The target is a nucleotidase from Bacillales.

Target sequence: MQRRLGFDIDGTITDPATFIPYINQDFHKNFTLDDISDYDLSKLLKIDESKFWEWMLVNEPTIYRDAPLIKQVDHILKRWHVDHELIFITARKKQYEAITVDWLKQHDIPYQHVELIGHHNKLAAVKKQGVELFFEDKHDNAVMIAEECGIPVILFDTPYNRLPIPDEVIRVSNWQEAESWVENWLKEKRL

Starting nanobody, numbered sequentially along the chain: QVQLVESGGGLVQAGGSLKVSCAASGRTSGIDIMAWFRQAPGKEREFVSGIWSSGGTFYADSVKGRFTISRDNTKNTVSLQMDSLKPEDTAVYYCAAIRPSPGLGIHPVGEYYWGQGTQVTVSS

All structures and outcomes described here were computed, and none has been tested experimentally.

## V109G

V109, in the nanobody's CDR3, rested against the target loop G118, H119 and H120. Mutating it to glycine was predicted to be neutral, and the starting design remained the running best. G109 only grazed target W53 and G118, and binder I106 lost its backbone hydrogen bond to target Y39. The valine apparently contributed little overall.

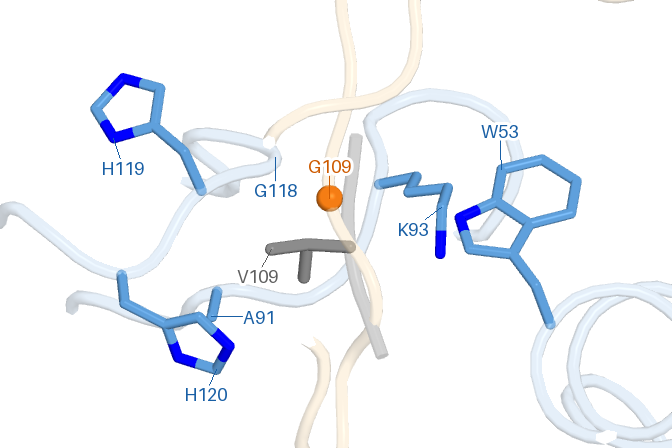
V109G near target W53 and G118 to H120, with the old side chain gray, the new one orange and target residues blue. Here and below, any dashes link polar atoms that lie close in one sampled model; the text follows the consensus of the predictions, so the two can differ.

## H107F

H107F replaced a CDR3 histidine that touched target D10 and made a backbone hydrogen bond to H120. The mutant was predicted to bind more tightly and became the running best. F107 lay among different target residues: F19, W55, M56, E60 and Y64. Burying a nonpolar ring in this largely aromatic pocket probably outweighed the contacts lost by binder L104 and I106.

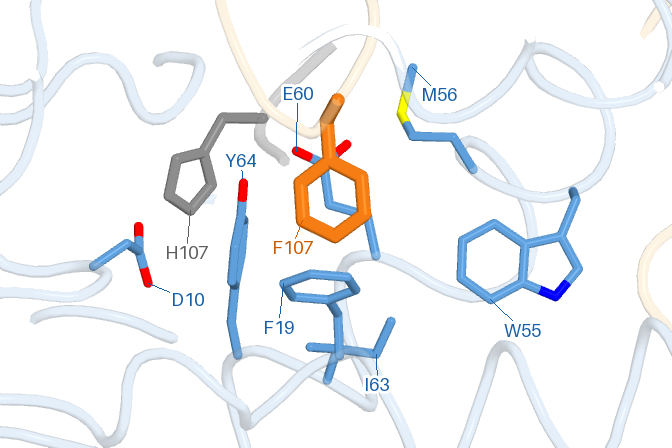
H107F with target D10, F19, W55, M56 and Y64.

## I33V

I33V trimmed a CDR1 residue that leaned on target W53. It brought a large predicted loss and was dropped. Valine still reached W53, but binder P100 and Y112 no longer did, so this small change may have unsettled the packing around the tryptophan.

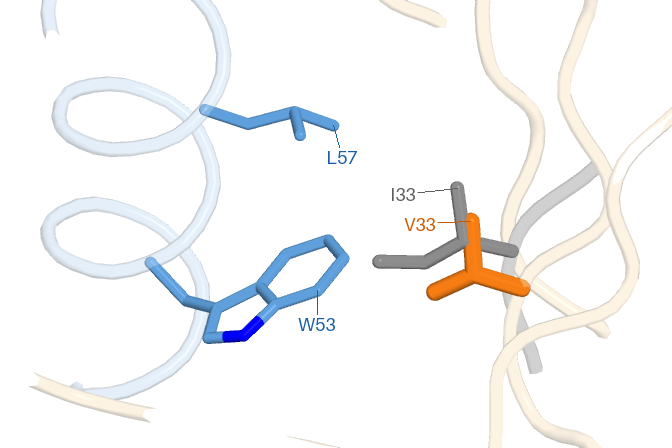
I33V beside target W53 and L57.

## W52Q and L104M

W52 in CDR2 covered target S50, W53 and E54 and hydrogen-bonded to E54, while L104 in CDR3 touched target H120. The double mutant scored far below the running best and could not be placed reliably on the target. Losing the broad indole surface against the helix is a plausible cause, though neither mutation was tried alone.

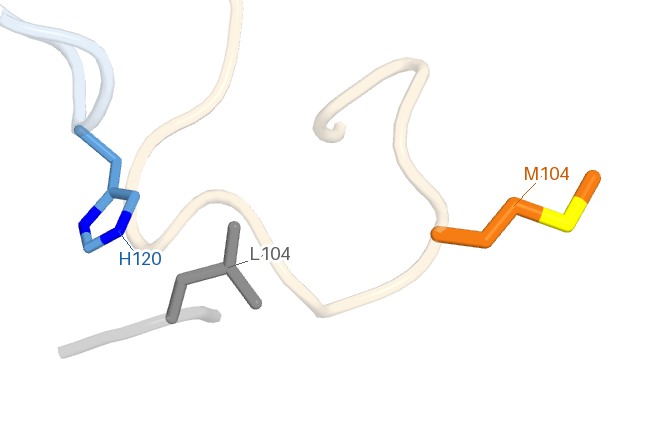
L104M near target H120, laid onto the earlier design's pose.

## G105D and V109L

In the running best, binder G105 brushed target Y39 and K138, and binder V109 now only skimmed target W53. Together, G105D and V109L were predicted to be beneficial, and both were carried forward. L109 settled against target H120, while D105 lightly touched target Y39, D40, A91 and K138. The leucine's longer reach or an acid near the lysine could each have helped.

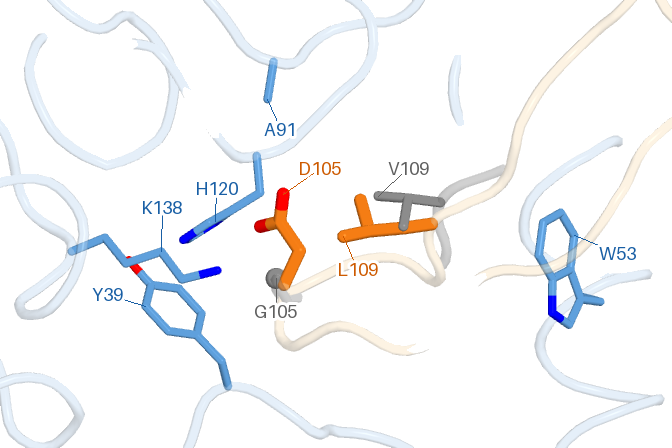
G105D and V109L with target Y39, W53, H120 and K138.

## S101P

S101 in CDR3 had no consistent target contact. With proline there, the nanobody was predicted to bind more weakly, so serine stayed. P101 met target W53 and binder L104 engaged target D40 and L41, but binder F107 lost target W55, M56 and E60. Stiffening the loop here probably drew the phenylalanine partly out of its pocket.

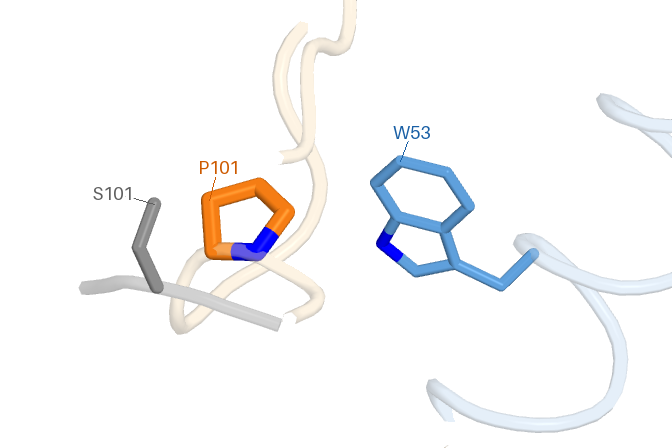
S101P beside target W53.

## I98E and G110W

Within CDR3, I98 lay against target W53 and L57, and G110 grazed target W53 and G118. Combining I98E with G110W gave a large predicted loss and no dependable model of the complex. A charge on a hydrophobic patch, a bulky ring replacing glycine, or both could be responsible.

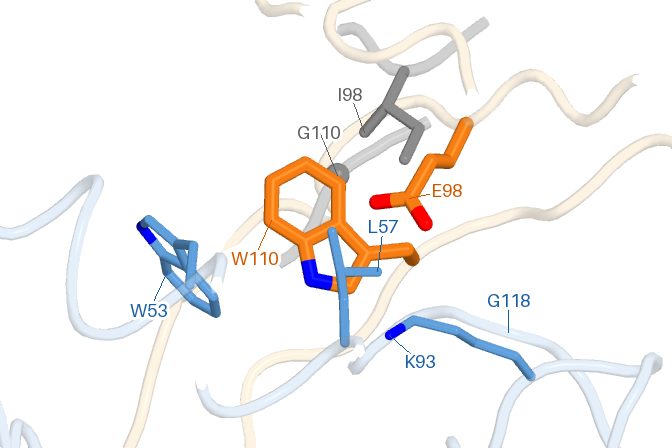
I98E and G110W with target W53, L57, K93 and G118.

## P100T

P100T changed a CDR3 proline that sat on target W53. The mutant scored above the running best and replaced it. T100 kept that contact, although binder I33 lost its own with W53. Further along the loop, D105 gained a hydrogen bond to target H120, and L109 added target A91 and K93. Releasing the proline's backbone constraint may have let CDR3 seat more fully.

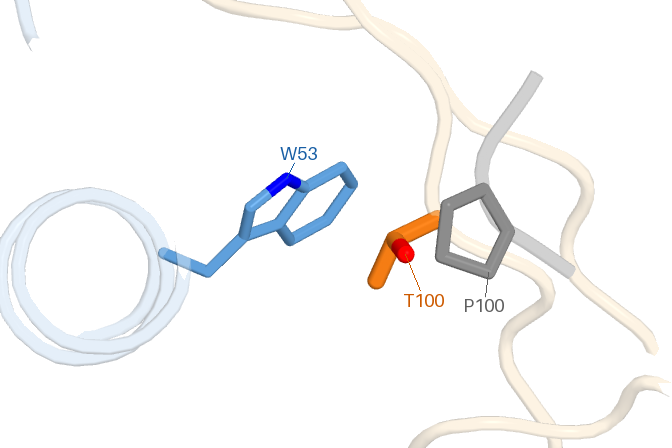
P100T beside target W53.

## F58G

F58 in CDR2 lay across target E54 and L57. Removing its side chain was predicted to be strongly deleterious, and the binding mode became uncertain. The ring probably helped hold CDR2 against the target helix, and glycine may also have loosened the backbone.

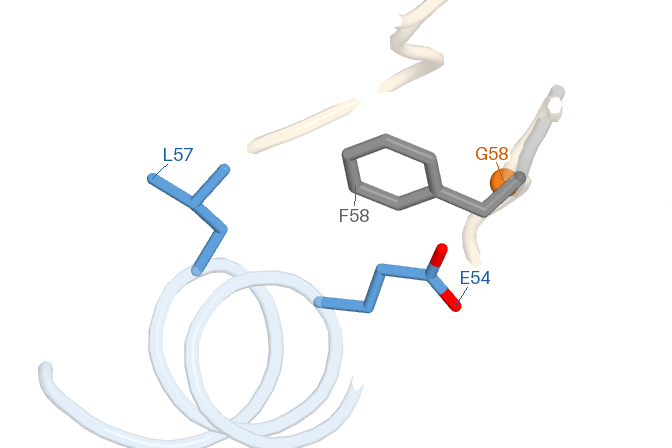
F58G with target E54 and L57, overlaid on the earlier pose.

## L109R

Binder L109 by now fitted among target A91, K93, H119 and H120. The arginine mutant scored far below the running best, with no trustworthy placement. A long, positive side chain would probably be awkward to bury beside that lysine.

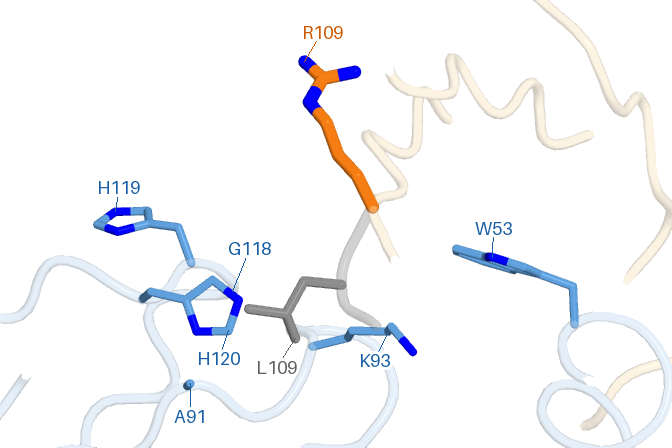
L109R on the earlier pose, near target A91, K93, H119 and H120.

## G103N and G110E

Of these two CDR3 glycines, G103 had no lasting target contact and G110 just reached target W53. The double mutant was predicted to bind much more weakly. The nanobody shifted, with E110 pressing on target W53 and forming a salt bridge to K93, but also approaching the like-charged E60. Binder I98, L104 and D105 all lost contacts. Repulsion and displacement may have outweighed the salt bridge, though a backbone effect of G103N cannot be excluded.

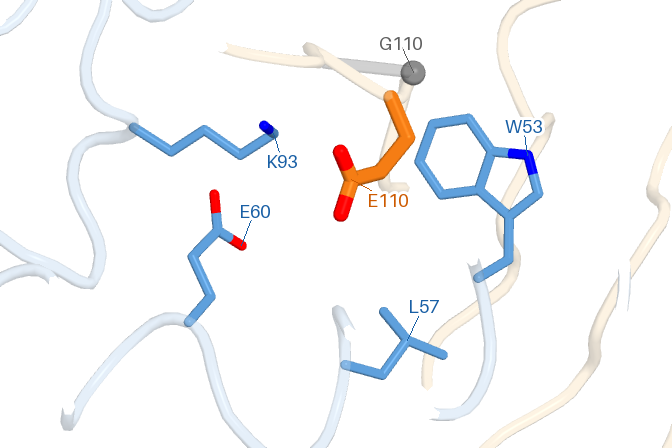
G110E with target W53, L57, E60 and K93.

## Y112F

Y112 in CDR3 contacted target W53, K93 and Q95, and Y112F removed only its hydroxyl. The result was a large predicted loss, without a reliable complex. The hydroxyl may suit the polar lysine and glutamine, but no hydrogen bond had been evident, and the contacts do not explain so large an effect.

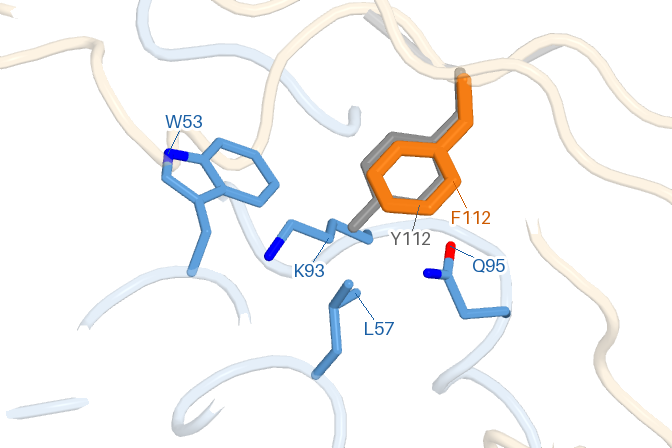
Y112F superimposed on the earlier pose, with target W53, K93 and Q95.

## Y112S

Y112S replaced the same tyrosine, keeping a hydroxyl but removing the ring that met target W53, K93 and Q95. This mutant scored far below the running best, and its placement too was uncertain. The two results suggest that the position needs both the ring and a hydroxyl at its tip.

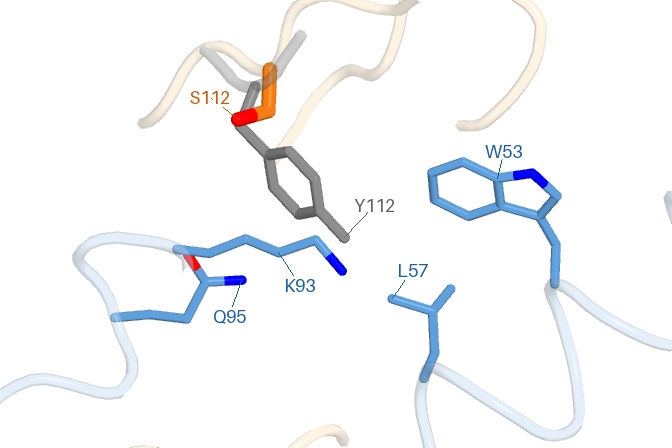
Y112S on the earlier pose, beside target W53, K93 and Q95.

## F107W

Binder F107 was now surrounded by target F52, W55, M56, E60, I63 and Y64. Enlarging it to tryptophan was predicted to be deleterious, so phenylalanine was retained. W107 occupied the same pocket, exchanging target F52 for F19, while binder L109 lost target K93. The larger ring seemed to fit at some cost to neighbouring packing.

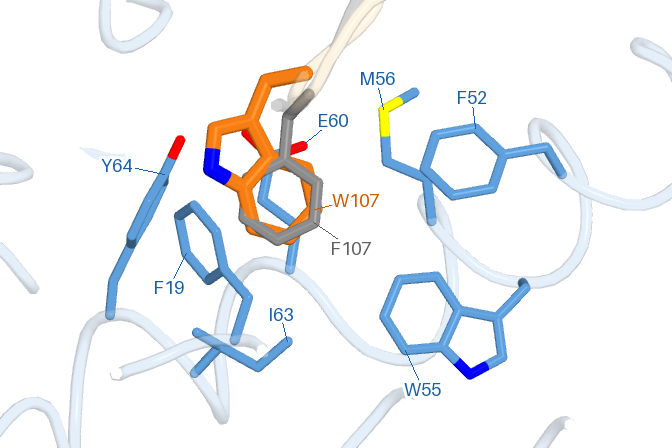
F107W among target F19, F52, W55, M56, I63 and Y64.

## P108W

P108 in CDR3 nestled against target F52, W53 and M56, with a backbone hydrogen bond to K93. The tryptophan mutant was predicted to bind far more weakly. W108 touched target W53, M56 and E60, but the nanobody moved, losing that hydrogen bond and the one between binder D105 and target H120. The compact proline probably set a turn that tryptophan could not preserve.

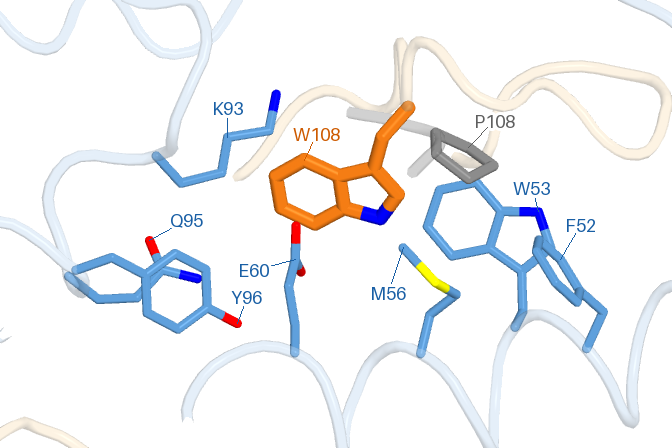
P108W with target F52, W53, M56, E60 and K93.

## G103Y and I106A

Binder G103 had no steady partner, whereas I106 lay against target F19, Y39 and L41. Introducing G103Y and I106A together caused a large predicted loss and left the binding mode unresolved. Alanine would cover little of that hydrophobic patch, but replacing the glycine could also have distorted the loop.

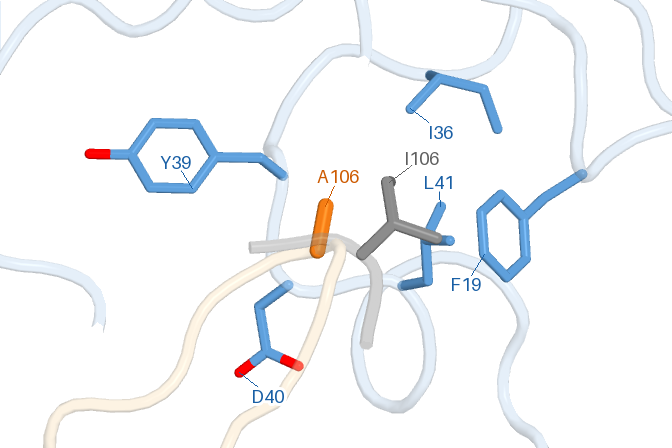
I106A laid onto the earlier pose, near target F19, Y39 and L41.

## I98A and S101T

Binder I98 still rested on target W53 and L57, while binder S101 now brushed W53. The pair I98A and S101T was predicted to be strongly deleterious, and no credible complex emerged. Lost hydrophobic bulk at position 98 would fit the earlier mutant containing I98E, although both carried a second mutation.

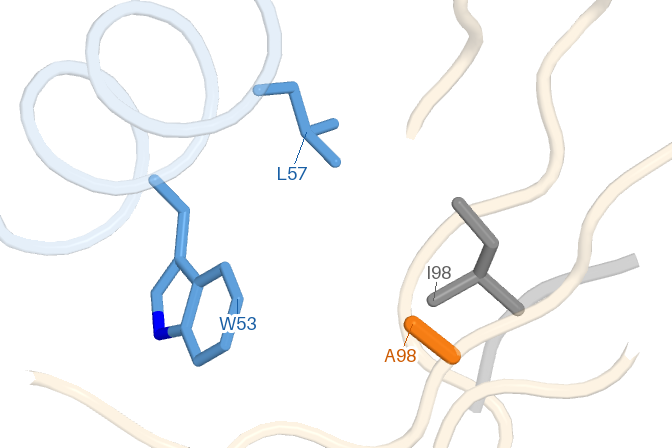
I98A overlaid on the earlier pose, with target W53 and L57.

## The final design

The best design carried P100T, G105D, H107F and V109L, all in CDR3. It scored far above the starting nanobody, and its interface was predicted with confidence.

Final sequence: QVQLVESGGGLVQAGGSLKVSCAASGRTSGIDIMAWFRQAPGKEREFVSGIWSSGGTFYADSVKGRFTISRDNTKNTVSLQMDSLKPEDTAVYYCAAIRTSPGLDIFPLGEYYWGQGTQVTVSS

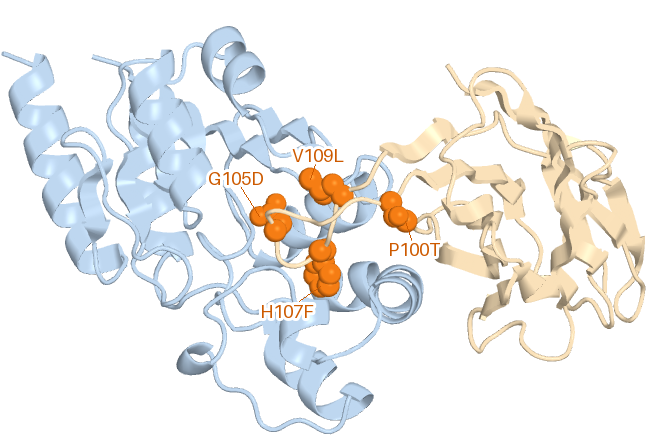
The final complex, with the target pale blue, the binder pale orange and side chains that differ from the start as orange spheres.

## What the target wants

The predictions favored a binder that wrapped the target helix around W53 and L57 in aromatic and aliphatic side chains, supplied by F47, W52, F58, I98, P108 and Y112. Single mutations supported keeping F58, P108 and the complete tyrosine at 112, while the evidence for W52 and I98 came only from double mutants. Framework E44, salt-bridged to target R65, and W114, against target Q95, were never varied.

Within CDR3, phenylalanine at 107 suited the target's aromatic pocket better than histidine or tryptophan, and threonine was preferred to proline at 100. D105 and L109 were favored as a pair, with the acid near target H120 and K138 and the leucine against target A91, K93, H119 and H120. Position 106 probably needs a sizeable hydrophobic side chain for target F19, Y39 and L41.

The predictions argued against shortening binder I33 and against proline at 101, tryptophan at 108 or arginine at 109. Replacing the glycines at 103 and 110 also looked risky, though these were changed only in double mutants. New contacts, even a salt bridge, brought no predicted gain when the nanobody shifted and gave up established packing.